Nanobody edits against a LytTR family domain

The target is a LytTR family DNA-binding domain-containing protein from Hallella sp.

Target sequence: MVLLSMKKLEERLKPHNFLRIHKSYIINMRHFLEMNRTRVTLDSQVVLPFGDSYREKLNSYITSKLLGR

Starting nanobody, numbered sequentially along the chain: QVQLQESGGGLVQAGGSLRLSCTYSGQTSNILKYGWFRQAPGKERETVATIYVVNDRTQYADAVKGRFTISRDNAKDTVYLEMNSLKPEDTAVYYCASGGLGSPLGRYDNWGQGTQVTVSS

The predicted pose of the binder on its target:
């Protein structure tokens, strides 16, 4: 059994469309619906906070996904 | 800002079909969702269907599930609402709307002027 840190898990999942948004949350971006300044909504009405230090990365990721869409 | 223009409304007999179009223009690069709404005389505006841009996920009001389909063709800068098996209670003004990055969750910031759909029995 191998215990993985959030950083290691983030690295392994990033190529598979997962994104870390909080010290405690990595989300599957296939389920992303929308966001405001502090929260993301996933399908099934799940609402999660995202951390201030993750905001710019999250915005950049979403903006890149919107390009040409 | 974002400009939205609906078209395709009209008079149709019950059981018939209609396809609404919503062309969008302007600063659309930050749009996360498009929606169709409707408002009948004397009633509050209600959500009909939503499409989320990042993942193309769709959601529908219970009253239209299985009969209406929302879709998007970004090559034509257009969101569609295909309406089948129309009923008189579907009679309303239909509005297209969009919501963007940074908007309050569940809110739509930009709205079209609406197109009338009338379903006769």
């Amino acid at each position: 059994m191998v215990l993985l840190s959030m950083k290691k898990l983030e690295e392994r999942l990033k190529p598979h469309n997962f994104l870390r948004i909080h010290k405690s949350y990595i989300i599957n971006m296939r389920h992303f619906l929308e966001m405001n300044r502090t929260r993301v909504t996933l399908d099934s009405q799940v609402v999660l906070p995202f951390g201030d230090s993750y905001r710019e990365k999250l915005n950049s990721y979403i903006t890149s996904k919107l390009l040409g869409r | 800002q974002v400009q939205l223009q609906e078209s395709g409304g009209g008079l149709v007999q019950a059981g018939g079909s209609l396809r609404l179009s919503c062309t969008y223009s302007g600063q659309t690069s930050n749009i996360l969702k498009y929606g169709w709404f409707r408002q009948a005389p004397g009633k509050e505006r209600e959500t009909v269907a939503t499409i989320y841009v990042v993942n193309d996920r769709t959601q529908y009001a219970d009253a239209v599930k299985g009969r209406f389909t929302i879709s998007r063709d970004n090559a034509k800068d257009t969101v569609y609402l295909e309406m089948n098996s129309l009923k008189p209670e579907d009679t309303a003004v239909y509005y297209c709307a969009s919501g963007g990055l940074g908007s309050p969750l569940g809110r739509y910031d930009n709205w079209g002027q609406g197109t009338q759909v009338t379903v006769s029995s």

All structures and binding outcomes here come from computation, not measurement.

1. Is L32->I + V53->L something I'd regret ordering? No, predicted binding improves, and this mutant becomes the running best. In CDR1, I32 keeps target E34 but loses L66, while L53 in CDR2 gives up a backbone hydrogen bond to target R69. The gains lie elsewhere: binder V54 and L101 reach target helix residues K65 and I62, and binder G102 forms a backbone hydrogen bond with target M35. The edits may let the loops settle better.

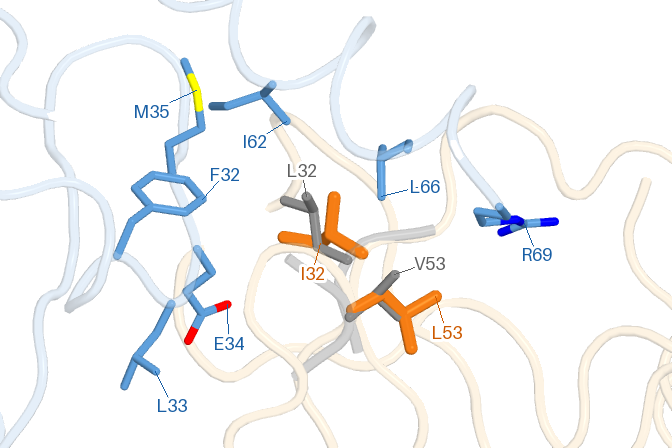
L32->I + V53->L near target E34, L66 and R69, with old side chains gray, new ones orange and target residues blue. Throughout, dashed lines are the polar contacts of just the one model drawn; the text goes by what most predictions agree on, which may be fewer bonds.

2. Does the I31->F + R57->Y mutant outperform the running best? No, it is predicted to underperform. CDR1 position 31 only grazes target L66 either way. In CDR2, R57 hydrogen-bonds to target H31 and the R30 backbone and forms a salt bridge with D43. Tyrosine merely rests against target L33 and D43, so the lost polar bonds are the likelier cost.

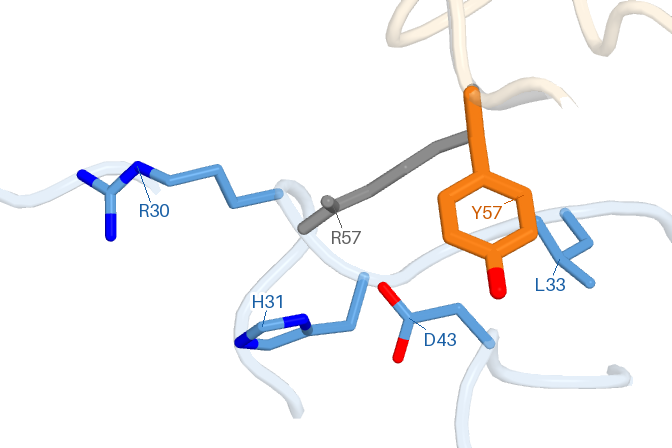
R57->Y beside target R30, H31, L33 and D43.

3. Should N30->S + Y34->F + G102->Y + L105->F bind worse than the running best? No, it is predicted to bind better, and all four edits carry forward. In CDR3, Y102 retains the backbone bond to target M35, lies against M35, N36 and R37, and hydrogen-bonds to N59. Binder F105 extends leucine's reach to the target's R39, V40 and T41 strand. The CDR1 edits make only light contact, though binder Y24 and I31 now meet target L67. The added surface probably helps, but no single edit can take the credit.

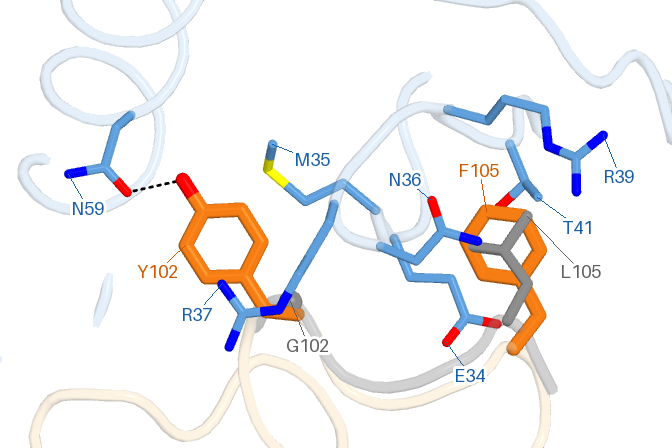
L105->F and G102->Y among target M35, N36, R37, T41 and N59.

4. Would L101->Y + F105->K help or hurt the interaction? It hurts badly in the prediction. In CDR3, Y101 adds contact with target I62 and L66 and a hydrogen bond to T63, but K105 abandons nearly all of phenylalanine's patch, and binder Y24 and I31 leave target L67. A flexible, charged lysine probably covers that patch poorly.

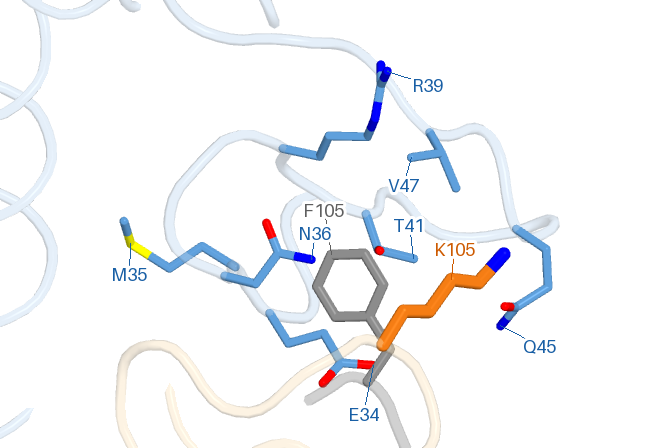
F105->K near target E34, M35, N36, R39 and T41.

5. Compared with the running best, does S29->I + K33->Y + F105->L + G106->R improve binding? No, predicted binding falls steeply, and the mutant cannot be placed reliably on the target. Tyrosine cannot make the salt bridge from CDR1's K33 to target E34, and arginine in place of CDR3's G106 could crowd the same spot. Without a dependable structure, these remain guesses.

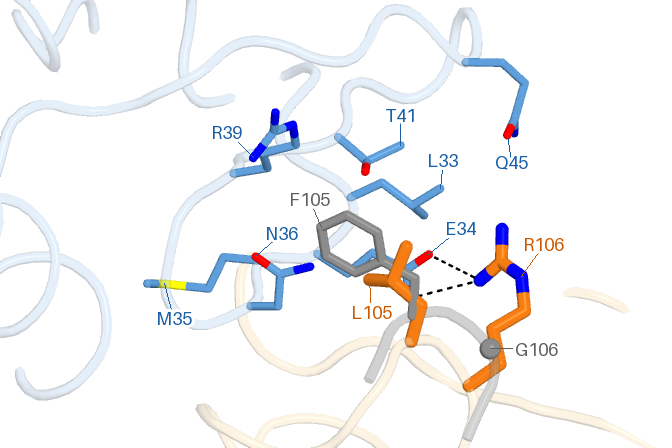
F105->L and G106->R near target E34, M35 and N36.

6. Would I regret ordering F105->L alone? Not really; predicted binding is about the same, and F105 stays. Leucine still covers target E34, M35 and N36, losing only the neighboring strand. That extra reach seems dispensable here, so this edit alone is unlikely to explain the previous mutant's collapse.

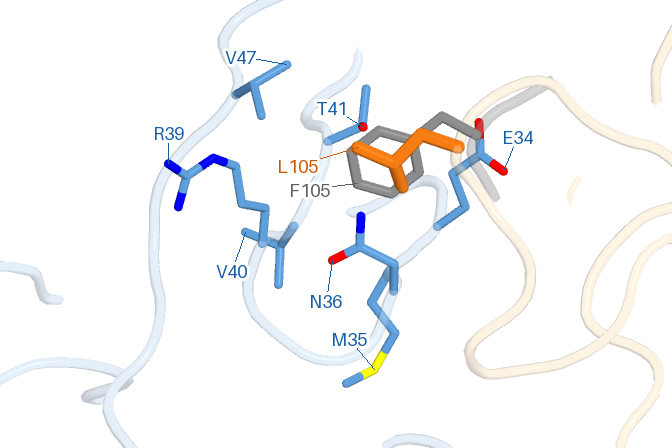
F105->L beside target E34, M35, N36, R39, V40 and T41.

7. Does Y52->E + V54->H + S103->P + F105->W outperform the running best? No, it is predicted to do far worse, with no trustworthy binding arrangement. In the running best, CDR2's Y52 and V54 lie against target L33 and F32, hydrophobic neighbors that may dislike polar replacements. Proline and tryptophan could also distort CDR3, but the causes cannot be separated.

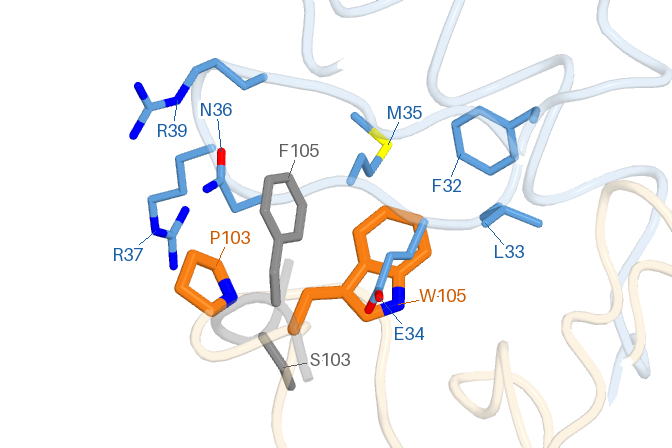
F105->W and S103->P near target E34, M35 and N36, with the mutant laid onto the earlier design's pose.

8. Should we expect Y102->L + S103->D to bind worse than the running best? Yes, far worse in the prediction. Leucine only brushes target R37 and N59, and the hydrogen bonds to M35 and N59 disappear. Binder F105 also loses target E34, M35 and N36. Position 103 makes little contact either way, which points to Y102 as a CDR3 anchor, though aspartate may contribute to the loss.

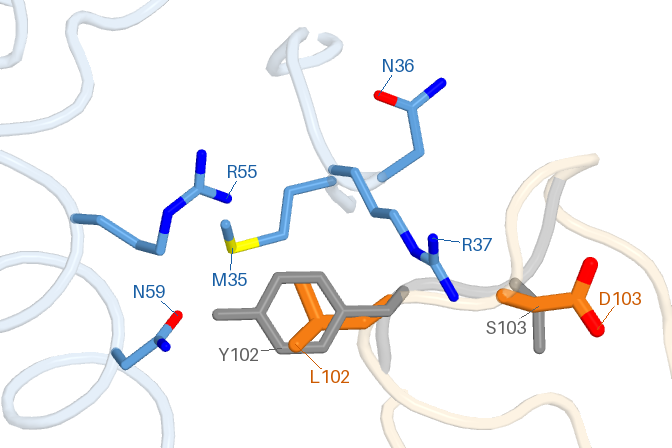
Y102->L and S103->D near target M35, N36, R37 and N59.

9. Would K33->Y + Y52->L + S103->E + F105->K help or hurt? The prediction is that it hurts greatly, and the binder shifts on the target. Binder L52 still finds target F32 and L33, but Y33 loses the E34 salt bridge, K105 hardly meets the target and E103 has no lasting contact. Weakening both CDR1's and CDR3's hold around target E34 plausibly lets the binder slip.

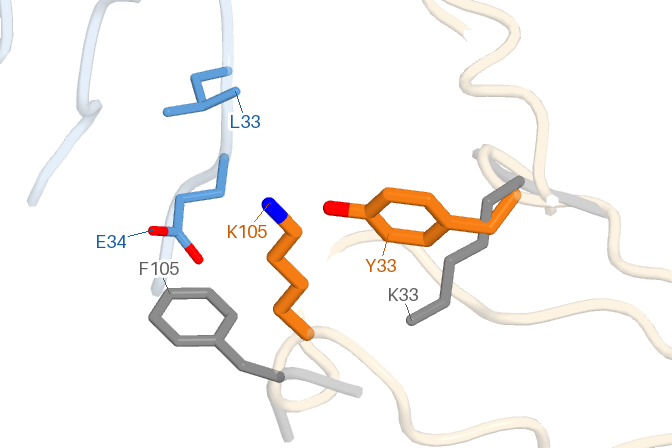
F105->K and K33->Y near target L33 and E34, with the old binder laid onto the new pose.

10. Against the running best, does I32->L + F105->L improve binding? No, predicted binding declines. Binder position 32 keeps target E34 and L66, while L105 again falls short of the R39, V40 and T41 strand, and binder Y102 no longer nestles against target M35. Since F105->L alone changes little, the combination may loosen CDR3.

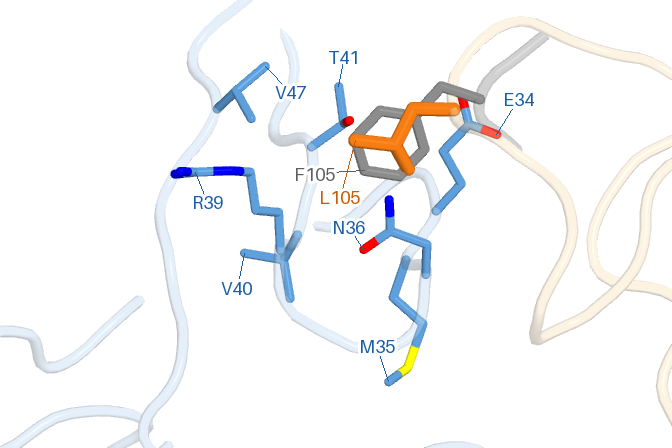
F105->L beside target E34, M35, N36, R39 and T41.

11. Is K33->R + L53->G an order I'd regret? Probably; predicted binding gets much worse. Binder R33 preserves the salt bridge to target E34 but not lysine's close fit. Glycine removes the CDR2 side chain that meets target L67, and binder Y24 and I31 lose L67 too. Framework R72 also ends up near the target's like-charged R69. The loss of the hydrophobic cluster is a plausible cause.

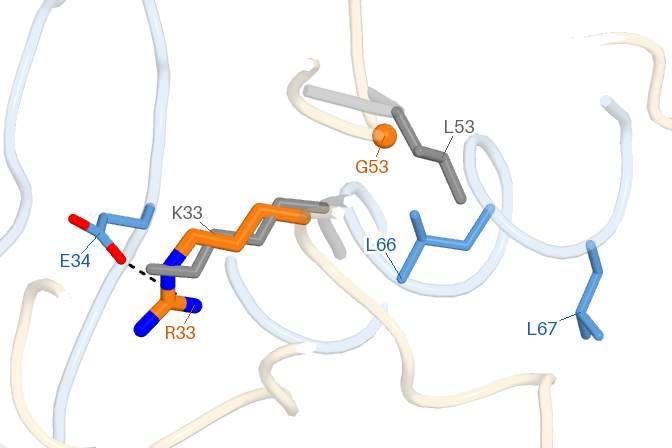
L53->G and K33->R near target E34, L66 and L67.

12. Does G100->K outperform the running best? Yes, it is predicted to bind better and becomes the new running best. Neither residue at this CDR3 position makes lasting contact with the target, so direct contacts do not explain the gain. Neighboring binder L101 regains target I62, perhaps because replacing a flexible glycine steadies the loop.

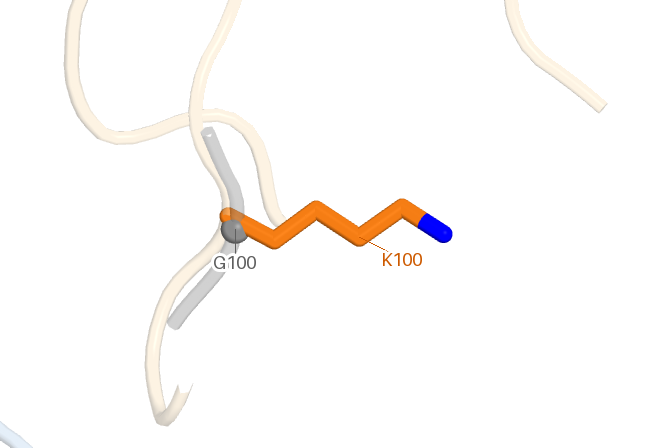
G100->K, with no target residue close enough to be drawn.

13. Should L53->M bind worse than the running best? Yes, it is predicted to be worse. Methionine gains a backbone hydrogen bond to target R69 but lets go of L67, as do binder Y24 and I31. Binder V54 loses target I62, and binder R72 approaches target R69. Leucine's branched shape seems to support the cluster around L67, which hydrophobicity alone does not secure.

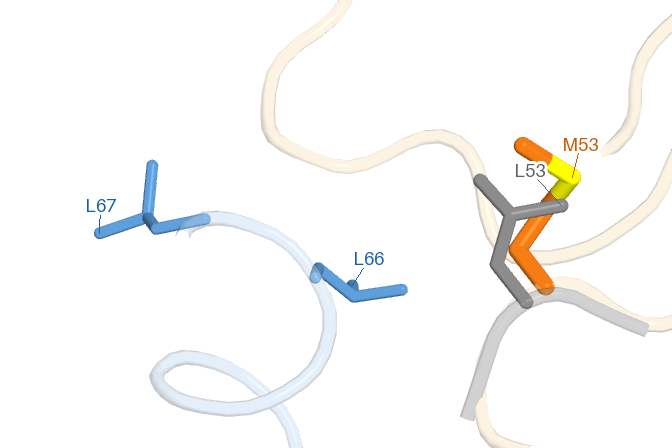
L53->M beside target L66 and L67.

14. Would S29->D + Y52->N + F105->Y + G106->S help or hurt? It is predicted to hurt severely. Binder N52 trades the ring's contact for hydrogen bonds to the backbone of target F32 and L33, while D29 stays peripheral. Y105 moves toward target L33 and bonds to the E34 backbone, but S106 loses glycine's bond to E34, and binder I32 and K33 lose their snug fit there. The new polar bonds apparently cannot replace that fit.

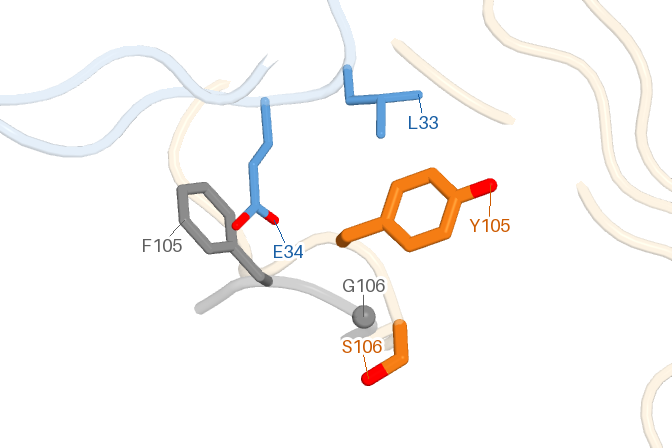
F105->Y and G106->S near target L33 and E34, with the old binder laid onto the new pose.

15. Compared with the running best, does S103->F + F105->Y improve binding? No, predicted binding declines. Binder F103 only skims target M35 and N36, as serine does, and Y105 retains just E34 from phenylalanine's patch. The added hydroxyl may be awkward to bury, although bulk at 103 could also disturb CDR3.

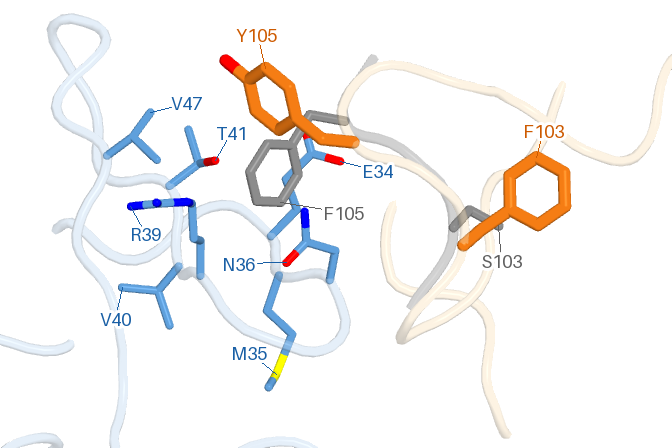
F105->Y and S103->F near target E34, M35, N36, R39 and T41.

16. Would I regret ordering I32->L alone? Not really; predicted binding is essentially unchanged, and I32 stays. Leucine keeps target E34 but loses L66, and binder Y102 slips off target R37. Either isomer seems acceptable at this CDR1 position while F105 is present.

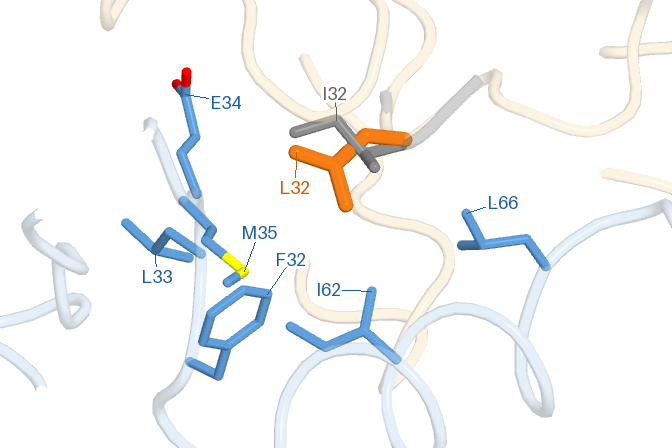
I32->L beside target E34 and L66.

17. Does L101->I outperform the running best? No, they are predicted to perform alike, and L101 stays. Both side chains reach from CDR3 to target M35 and I62, so this hydrophobic spot appears indifferent to where the chain branches.

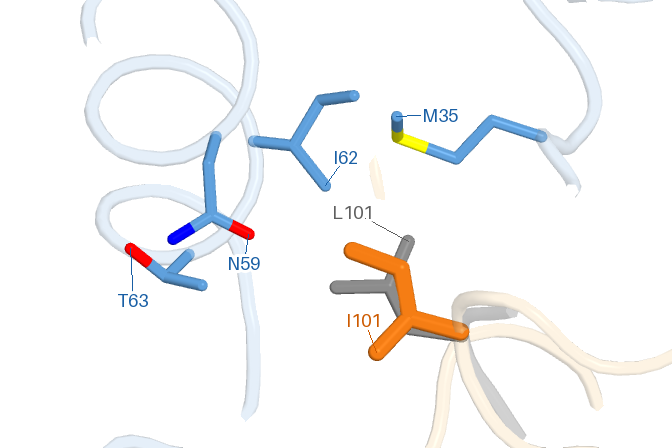
L101->I near target M35 and I62.

The best design overall is mutant 12, which carries N30->S + L32->I + Y34->F + V53->L + G100->K + G102->Y + L105->F. It is predicted to bind far better than the start, with a confidently modelled interface.

Final sequence: QVQLQESGGGLVQAGGSLRLSCTYSGQTSSIIKFGWFRQAPGKERETVATIYLVNDRTQYADAVKGRFTISRDNAKDTVYLEMNSLKPEDTAVYYCASGKLYSPFGRYDNWGQGTQVTVSS

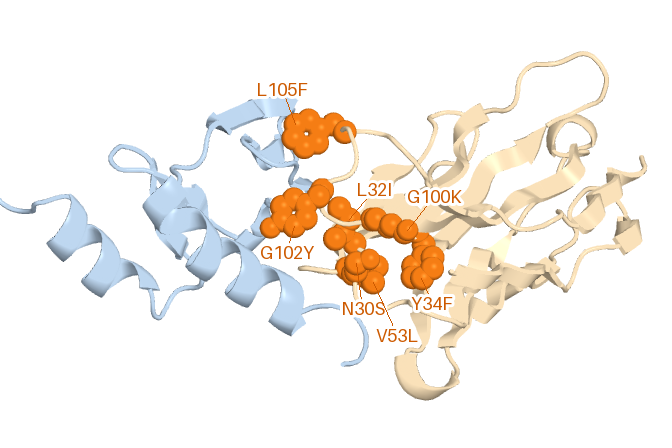
The whole final complex, with the target pale blue, the binder pale orange and side chains that differ from the start as orange spheres.

The predictions favor a binder that grips the target's L33, E34 and M35 strand and the loop after it. That means K33 pairing with target E34, G106 bonding to E34 through its backbone, and Y102 spanning target M35 to R37 while reaching N59. Binder position 105 does best with a nonpolar side chain, and phenylalanine looks safer than leucine.

They also favor L53, alongside binder Y24, I31 and F34, around target L67, and leucine or isoleucine at 101 against target M35 and I62. In CDR2, the favored designs keep Y52 on target L33, V54 on F32, N55 bonding to the backbone near R30, and R57 paired with D43. Lysine is preferred to glycine at 100, apparently indirectly.

The clearest thing to avoid is methionine at 53. Glycine at 53, lysine or tyrosine at 105, and replacements of K33, Y52, R57, Y102 or G106 also accompany weaker predicted binding, though only in mutants that carry other edits too.